# Editing a minibinder against a DUF4143 domain-containing protein

The target is a bacterial DUF4143 domain-containing protein.

Target sequence: MLIQSLEVSGSDIVADNPYFQRSTTRKHGCQIDYLVQTKGWNLFVCEFKFNRRMIGIEIISEMTEKLKNFSAPKGFAKIPILFHLGEVSSGVHDANYFYKIIDIGDYLEDTVNHKN

Starting binder: SETLYDRRKKIAIKAYENYKKNGGKFLSSKSRIDAVIGLLVTNDEDPNMEKTIKEVIKKLINQ

Predicted structure:
Amino acid sequence: MLIQSLEVSGSDIVADNPYFQRSTTRKHGCQIDYLVQTKGWNLFVCEFKFNRRMIGIEIISEMTEKLKNFSAPKGFAKIPILFHLGEVSSGVHDANYFYKIIDIGDYLEDTVNHKN
Amino acid sequence: SETLYDRRKKIAIKAYENYKKNGGKFLSSKSRIDAVIGLLVTNDEDPNMEKTIKEVIKKLINQ
Repeated sequence: MLIQSLEVSGSDIVADNPYFQRSTTRKHGCQIDYLVQTKGWNLFVCEFKFNRRMIGIEIISEMTEKLKNFSAPKGFAKIPILFHLGEVSSGVHDANYFYKIIDIGDYLEDTVNHKN
Repeated sequence: SETLYDRRKKIAIKAYENYKKNGGKFLSSKSRIDAVIGLLVTNDEDPNMEKTIKEVIKKLINQ
């Protein structure tokens, strides 16, 4: 159900998995929490943040570096996605950097309505 | 005072504890998502669970 937040049909998903790229003498490695490949040559690069501290603008620099280091196949778009449990600063939202910012807490049972 | 994060964390951890008490069986698809979030939150602080965390993220995404 969480994958539905990407607004991609399940039939369009080619592969989905965590991803690790080793460092070499010629390029930096990286670790991607979750990678979703869709038809149409898109790679959704998903970052998961469970920490209590508010997520500040530095997440954009972190993701930018990760995407720079990630050796995607030629012709693929690398689309940044943020999944979070704690708060995300307005600066991150206003930057329009992430294609989607998904509040994982919205999936939790709560005695109060999630939003109206 | 208790933040929204703290309340959500409690819900998720309780769901994970119930999952363990029920012999690793979920009561519903909703409680499965809650328990998976609880497992991730719990193991984010435990470096010995790194391999398990990767497998759990896959379950969270596909459910």

All structures and binding changes here are computational predictions, not measurements.

## Y5M

Y5M, in the binder's first helix, ranks worse than the starting design, which serves as the reference. The tyrosine lies against target F50, N51, R52, L85 and G86 and hydrogen bonds to the F50 backbone. Methionine has neither the ring nor the hydroxyl, which may be why the mutant cannot be placed reliably on the target.

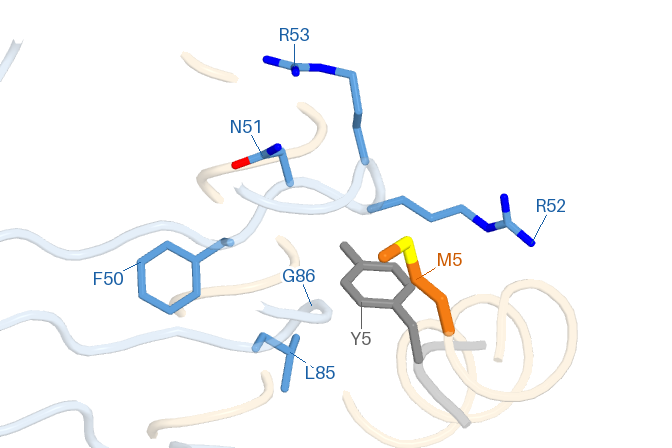
Y5M near target F50, R52 and L85, with the mutant laid onto the reference pose, the old side chain gray, the new one orange and target residues blue. The close-ups each come from a single predicted structure, whose polar contacts are dashed; the text counts only contacts that most of the models share.

## K30Y

In the second helix, K30Y is predicted to be harmful. The lysine rests on target Y107 and hydrogen bonds to its backbone. A rigid ring may fit poorly where a flexible chain reaches in, but the mutant's pose is too uncertain to show this. The binder keeps K30.

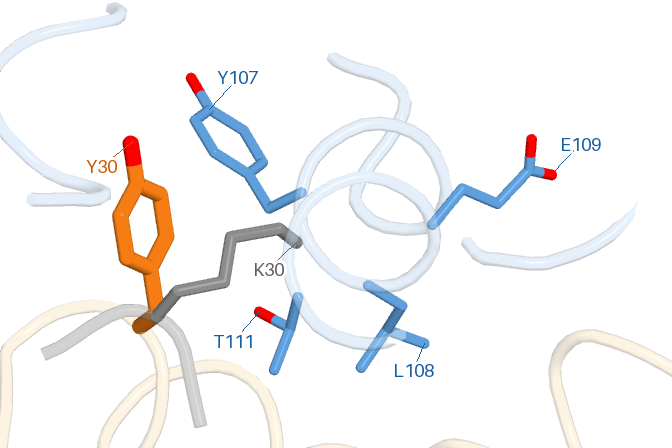
K30Y beside target Y107, L108 and E109.

## D34S

D34S, one turn along the second helix, ranks better. The aspartate sits against target L108, whereas serine only grazes Y107 and L108. Binder I37 gains contact with target L85, while binder K30 loses its hydrogen bond and binder I33 leaves target M1. Removing a charge from beside a hydrophobic side chain plausibly makes this patch easier to bury. This mutant becomes the reference.

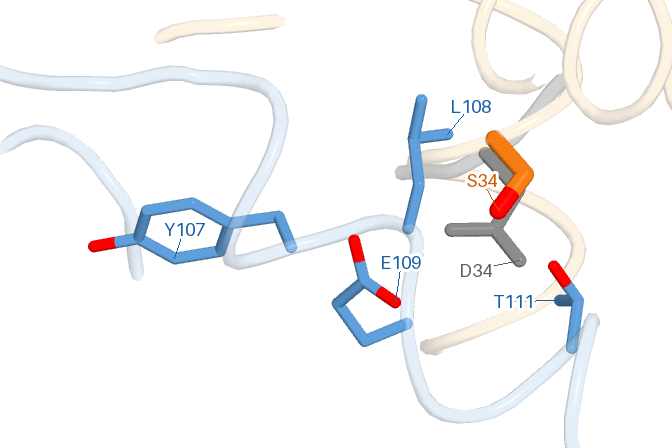
D34S beside target Y107, L108 and E109.

## A12D/I57A

A12D/I57A changes the first and third helices together and ranks far worse. In the reference, binder A12 lies at the edge of target L108, and binder I57 covers target Y34 and F48. No dependable pose emerges for the mutant. A new charge beside a leucine could hurt, as could lost packing against aromatic rings, and the pair cannot separate these effects.

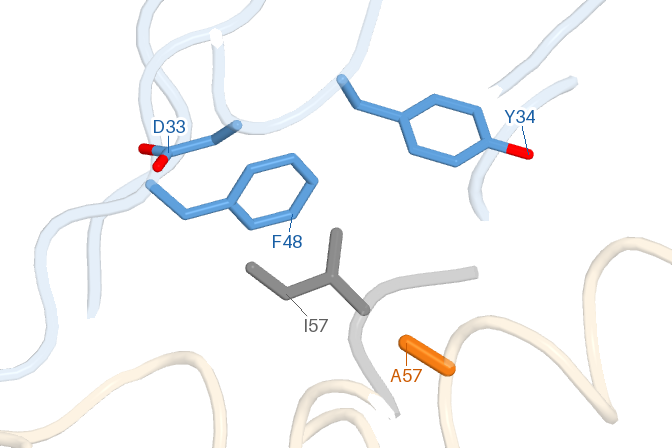
I57A near target D33, Y34 and F48, with the mutant laid onto the reference pose.

## T3D/V41L

The ranking hardly moves with T3D/V41L. Near the binder's N-terminus, D3 turns a faint contact with target R52 into a salt bridge. In the second helix, L41 meets target L85 where valine met F50. Binder I11 also reaches target D110, but binder I37 leaves L85 and binder I61 loses its backbone hydrogen bond with target I3. Gains and losses seem to cancel, and neither edit is kept.

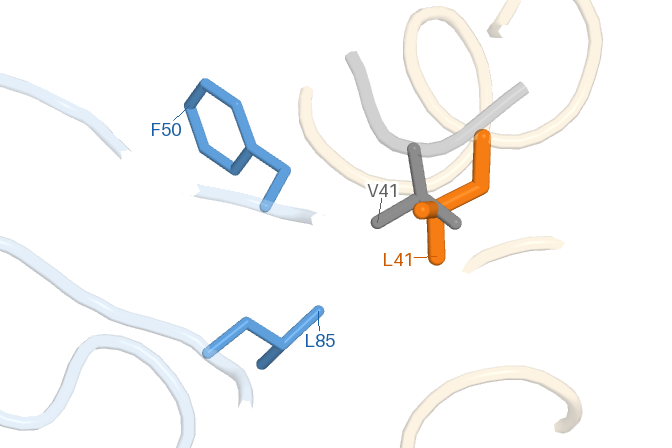
V41L with target F50 and L85.

## R8M/L60M

R8M/L60M is predicted to be harmless, with no gain to carry forward. In the first helix, R8 forms a salt bridge with target D103, hydrogen bonds to the L85 backbone and lies along L85, G105 and L108. Methionine retains only the L85 packing. In the third helix, M60 settles against target L2 and Y107, where leucine made only light contacts.

The pose shifts, and binder Y5 loses its hold on target F50 and N51. Binder R7 takes over the salt bridge with D103, which may be why the loss of R8 is tolerated.

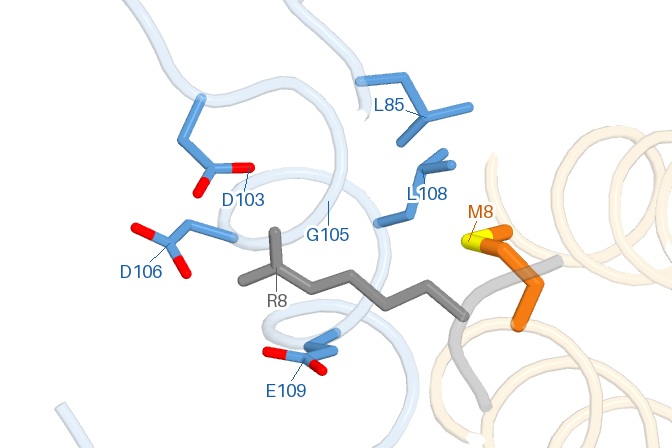
R8M among target L85, D103, G105 and L108.

## N62L

At the end of the third helix, N62L ranks about level with the reference. Asparagine hydrogen bonds to target D16 and Y34, while leucine merely brushes M1 and Y34. The backbone bond between binder I61 and target I3 also disappears. These bonds apparently add little in this pose, perhaps because water can replace them. N62 stays.

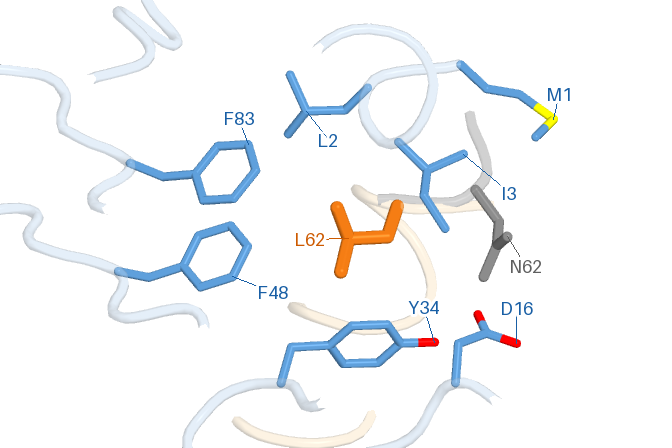
N62L near target M1, I3, D16 and Y34.

## T3D

On its own, T3D is predicted to be neutral and is not adopted. The salt bridge to target R52 forms again, and binder Y5 gains a hydrogen bond to that residue's backbone. However, target L85 loses its hydrogen bond from binder R8 and its packing with binder I37. A salt bridge from a flexible terminus may be worth too little to outweigh this.

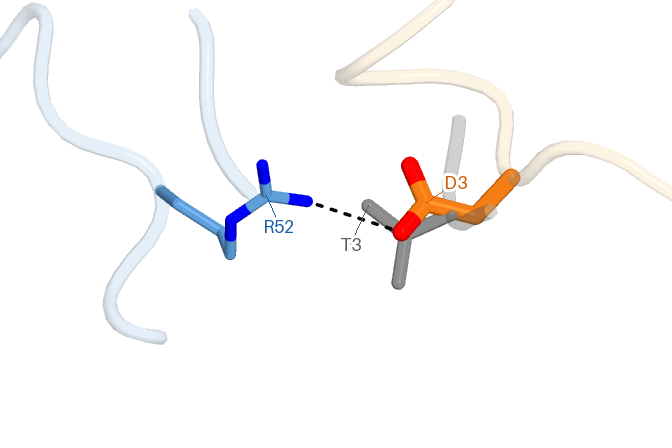
T3D beside target R52.

## I61Y

I61Y, in the third helix, ranks worse. Isoleucine contacts target I3 and Y34 and shares a backbone hydrogen bond with I3. Tyrosine extends the packing to target L2 and F48 but loses that bond. The larger ring may hold the two backbones apart, so touching more residues need not mean a better fit.

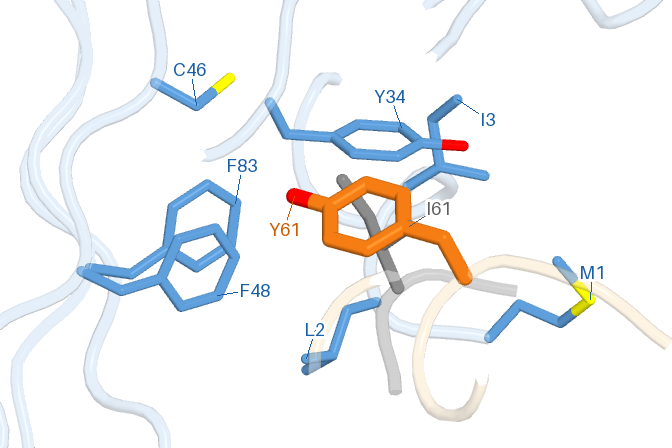
I61Y among target L2, I3, Y34 and F48.

## R8E/D44E

The double mutant R8E/D44E is predicted to be very harmful, and it finds no well-defined pose. Binder D44, in a loop, only skims target F50, and glutamate preserves its charge. R8E reverses a charge that pairs with target D103, with D106 also nearby. Since a neutral methionine is tolerated here in R8M/L60M, repulsion is a reasonable suspect, although neither edit is tested alone.

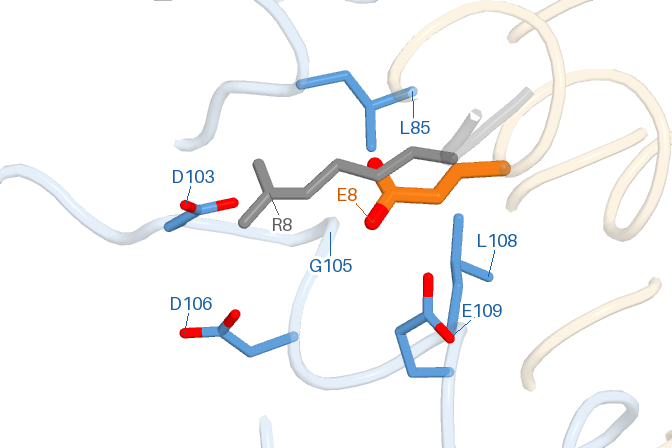
R8E near target L85, D103 and D106.

## I37P

With I37P in the second helix, the binder ranks far worse. Isoleucine fills a hydrophobic patch formed by target L85, I104 and L108, and the mutant has no reliable placement. Proline offers less side chain to bury and lacks the backbone NH that a helix uses, so it probably damages both the contact and the helix presenting it.

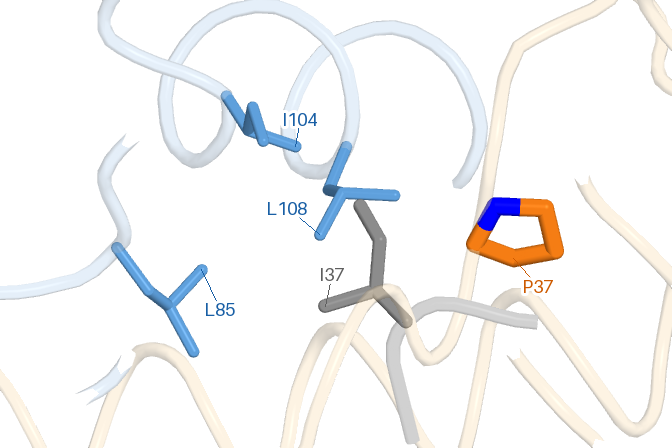
I37P facing target L85, I104 and L108.

## S31Q/V41L

S31Q/V41L, both in the second helix, ranks better and becomes the reference, with D34S retained. Serine has no stable partner, but the longer glutamine reaches target E109 and hydrogen bonds to it. L41 sits only loosely by target F50 and L85. Around it, binder I37 moves from L85 to F50, binder I57 gains F50 and binder Y5 stops packing there, while binder K54 leaves target Q31.

V41L brings no benefit alongside T3D, which points toward the glutamine, but the two edits could also depend on each other.

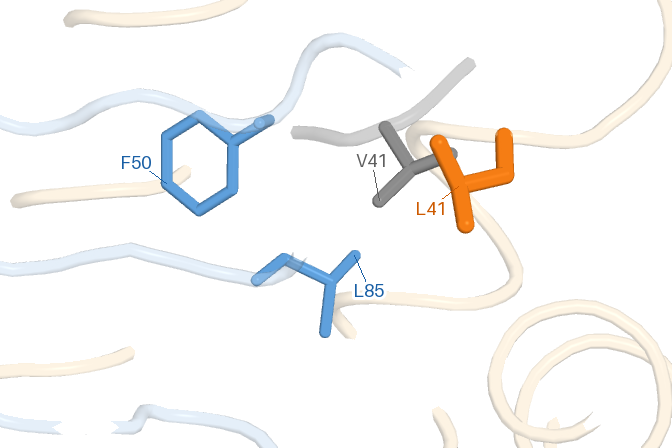
V41L beside target F50 and L85.

## E45K

E45K, in the loop between the second and third helices, is predicted to be strongly helpful. Glutamate has no lasting target contact, and lysine only just reaches target N17 and P18, so the local contacts explain little.

The larger change is a shift in pose. Binder L40 now meets target F48, binder L41 meets F50 and binder I53 meets Y34. Further along, binder I61 lies against target V8, F44 and I81, and binder N62 against target E7 and V8. Some contacts go, including that of binder I37 with target F50. The charge reversal may favor an arrangement that covers the target's hydrophobic strands better. E45K joins the reference.

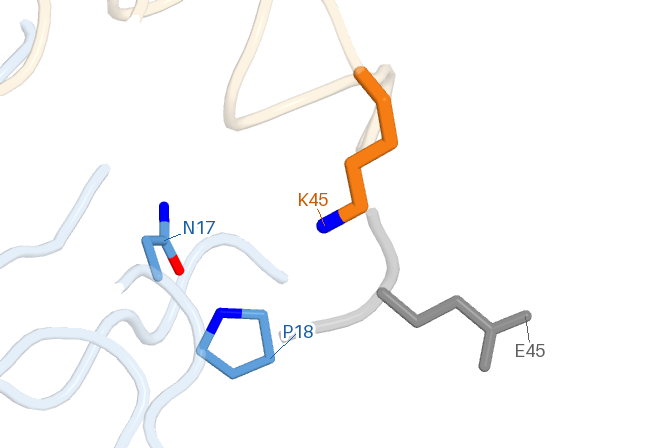
E45K near target N17 and P18, with the old binder laid onto the new pose.

## I11K

Against this new reference, I11K in the first helix ranks far worse. Both side chains make only glancing contact with target L108 and E109, and lysine also approaches D110. The pose shifts, however, separating binder L40, I53 and I57 from target F48, Y34 and F83, respectively. That distant loss is the likelier cost, despite new contacts such as binder S34 on target L108.

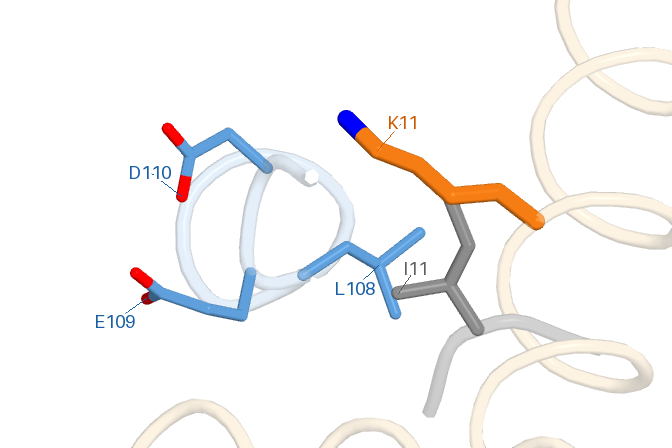
I11K beside target L108, E109 and D110.

## I11K/N62L

The combination I11K/N62L is predicted to be very harmful. Binder K11 now forms a salt bridge with target D110, but L62 finds no steady partner, whereas N62 contacts target E7 and V8 and hydrogen bonds to the V8 backbone. As the pose moves, binder L40, L41 and I53 lose their aromatic partners. The added charge pair does not appear to compensate for that packing.

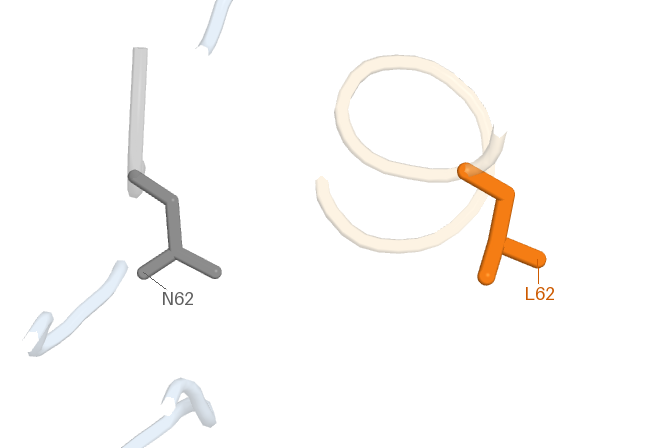
N62L with the old binder laid onto the new pose and no target residue close enough to draw.

## R7K

R7K keeps the positive charge at its first-helix position and ranks far worse. Neither residue holds a steady contact with the target, so there is no direct explanation. The binder does shift: its I57, L60 and I61 pick up target D33, F50 and Y34, while its L40, L41 and I53 give up the packing gained with E45K. The modelled pose seems sensitive even to conservative edits.

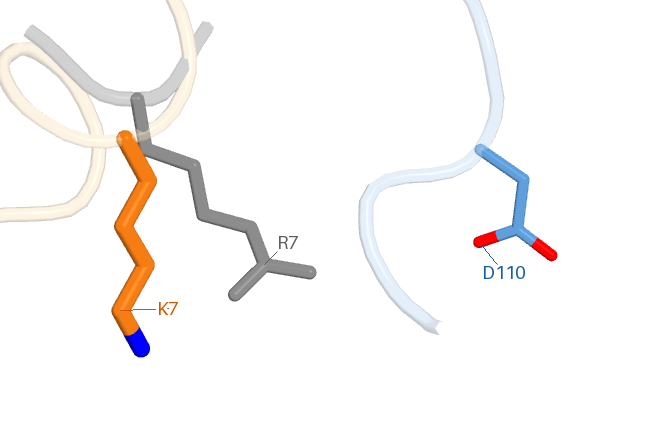
R7K near target D110.

## N62L on the E45K reference

Tried alone on the current reference, N62L ranks far worse. Leucine abandons target E7 and V8 for Y34 and F48, and in the shifted pose binder L40 and L41 leave target F48 and F50. Binder R8 also loses its salt bridge with target D106.

The same edit is harmless on the earlier reference, where asparagine has different partners. Its hydrogen bond to the target V8 backbone may now help fix the third helix in place. An edit's effect depends on the design that receives it.

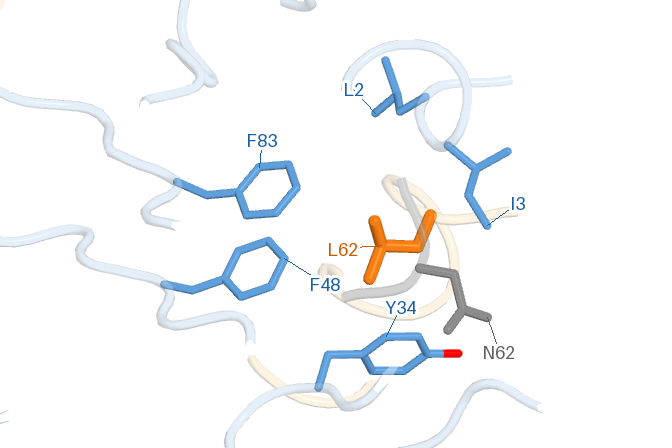
N62L near target Y34, F48 and F83, with the old binder laid onto the new pose.

## T3D/N62L

T3D/N62L ranks worse than the reference. This time binder D3 makes no stable contact. L62 nestles among target I3, Y34, F48 and F83 and pairs its backbone with I3, but the pose again shifts and binder L40 and L41 lose target F48 and F50. The penalty is smaller than for N62L alone, possibly because the leucine is better packed, though the contacts do not show how D3 contributes.

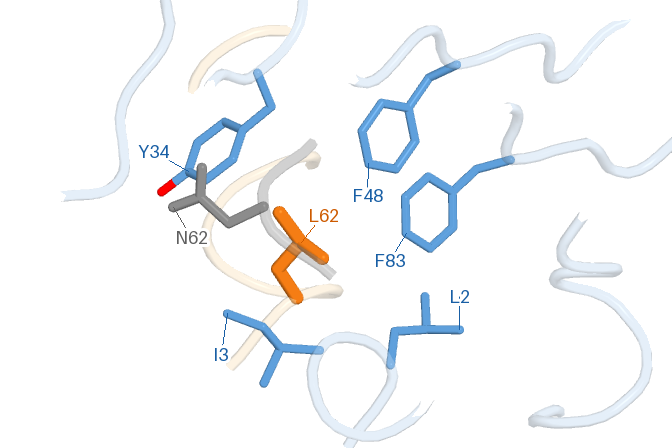
N62L among target I3, Y34, F48 and F83, with the old binder laid onto the new pose.

## I61Y on the E45K reference

Here I61Y is predicted to be severely harmful. Isoleucine fits among target V8, F44 and I81, with its backbone hydrogen bonded to target K100. Tyrosine instead lies on target I3, Y34 and V36, and the displaced binder loses the contacts of its L40, I53 and I57 with target F48, Y34 and F83. On both references, tyrosine costs this position a backbone hydrogen bond, suggesting that the ring is too bulky.

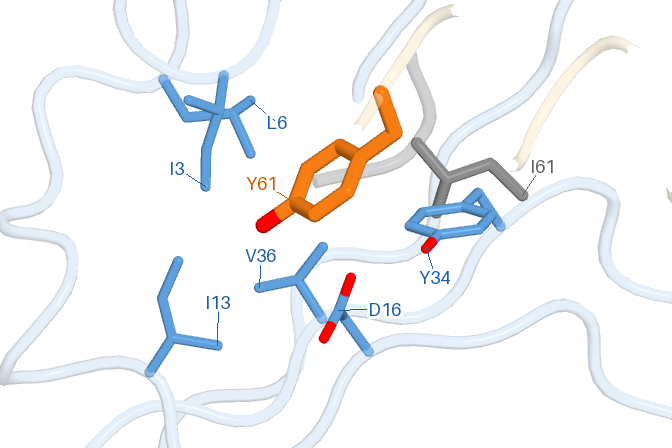
I61Y near target I3, Y34 and V36, with the old binder laid onto the new pose.

## The final design

The best design carries S31Q/D34S/V41L/E45K. It ranks far better than the start, and its interface is predicted with confidence.

Final binder: SETLYDRRKKIAIKAYENYKKNGGKFLSSKQRISAVIGLLLTNDKDPNMEKTIKEVIKKLINQ

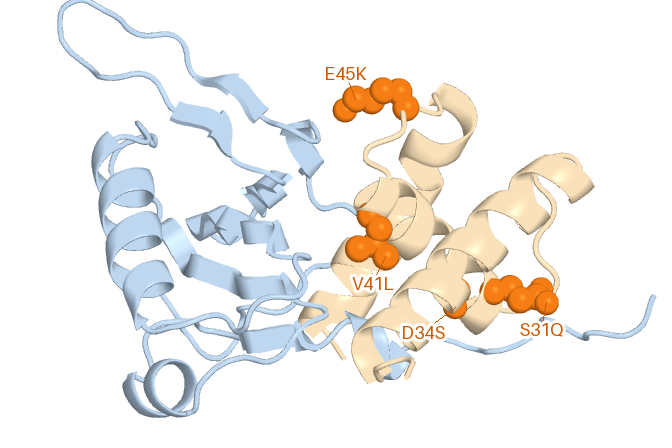
The final complex, with the target pale blue, the binder pale orange and side chains that differ from the start as orange spheres.

## What this target wants from a binder

The predictions favor broad coverage of the target's hydrophobic surface by branched aliphatic side chains. In the binder's second helix, I37 covers target I104 and L108, while L40 and L41 cover target F48, F50 and L85. In the third, I53 and I57 share target Y34, L60 meets target F83, I102 and Y107, and I61 fits by target V8, F44 and I81.

Around this core, they favor a tyrosine at binder position 5 and an asparagine at 62, each hydrogen bonded to the target backbone. Binder D6 and R8 complement target R52 and D103/D106, although the R8 salt bridge appears replaceable. A small, neutral serine is preferred to aspartate at binder position 34, and lysine to glutamate at 45, apparently through its effect on the pose. Glutamine at 31 and leucine at 41 help as a pair.

The predictions disfavor proline at binder position 37, tyrosine at 30 or 61, methionine at 5 and, in the final pose, lysine at 7 or 11 and leucine at 62. Paired edits also caution against acidic residues at 8 or 12 and against shrinking I57. Above all, they favor preserving the packing on target Y34, F48, F50 and F83 over adding salt bridges at the rim.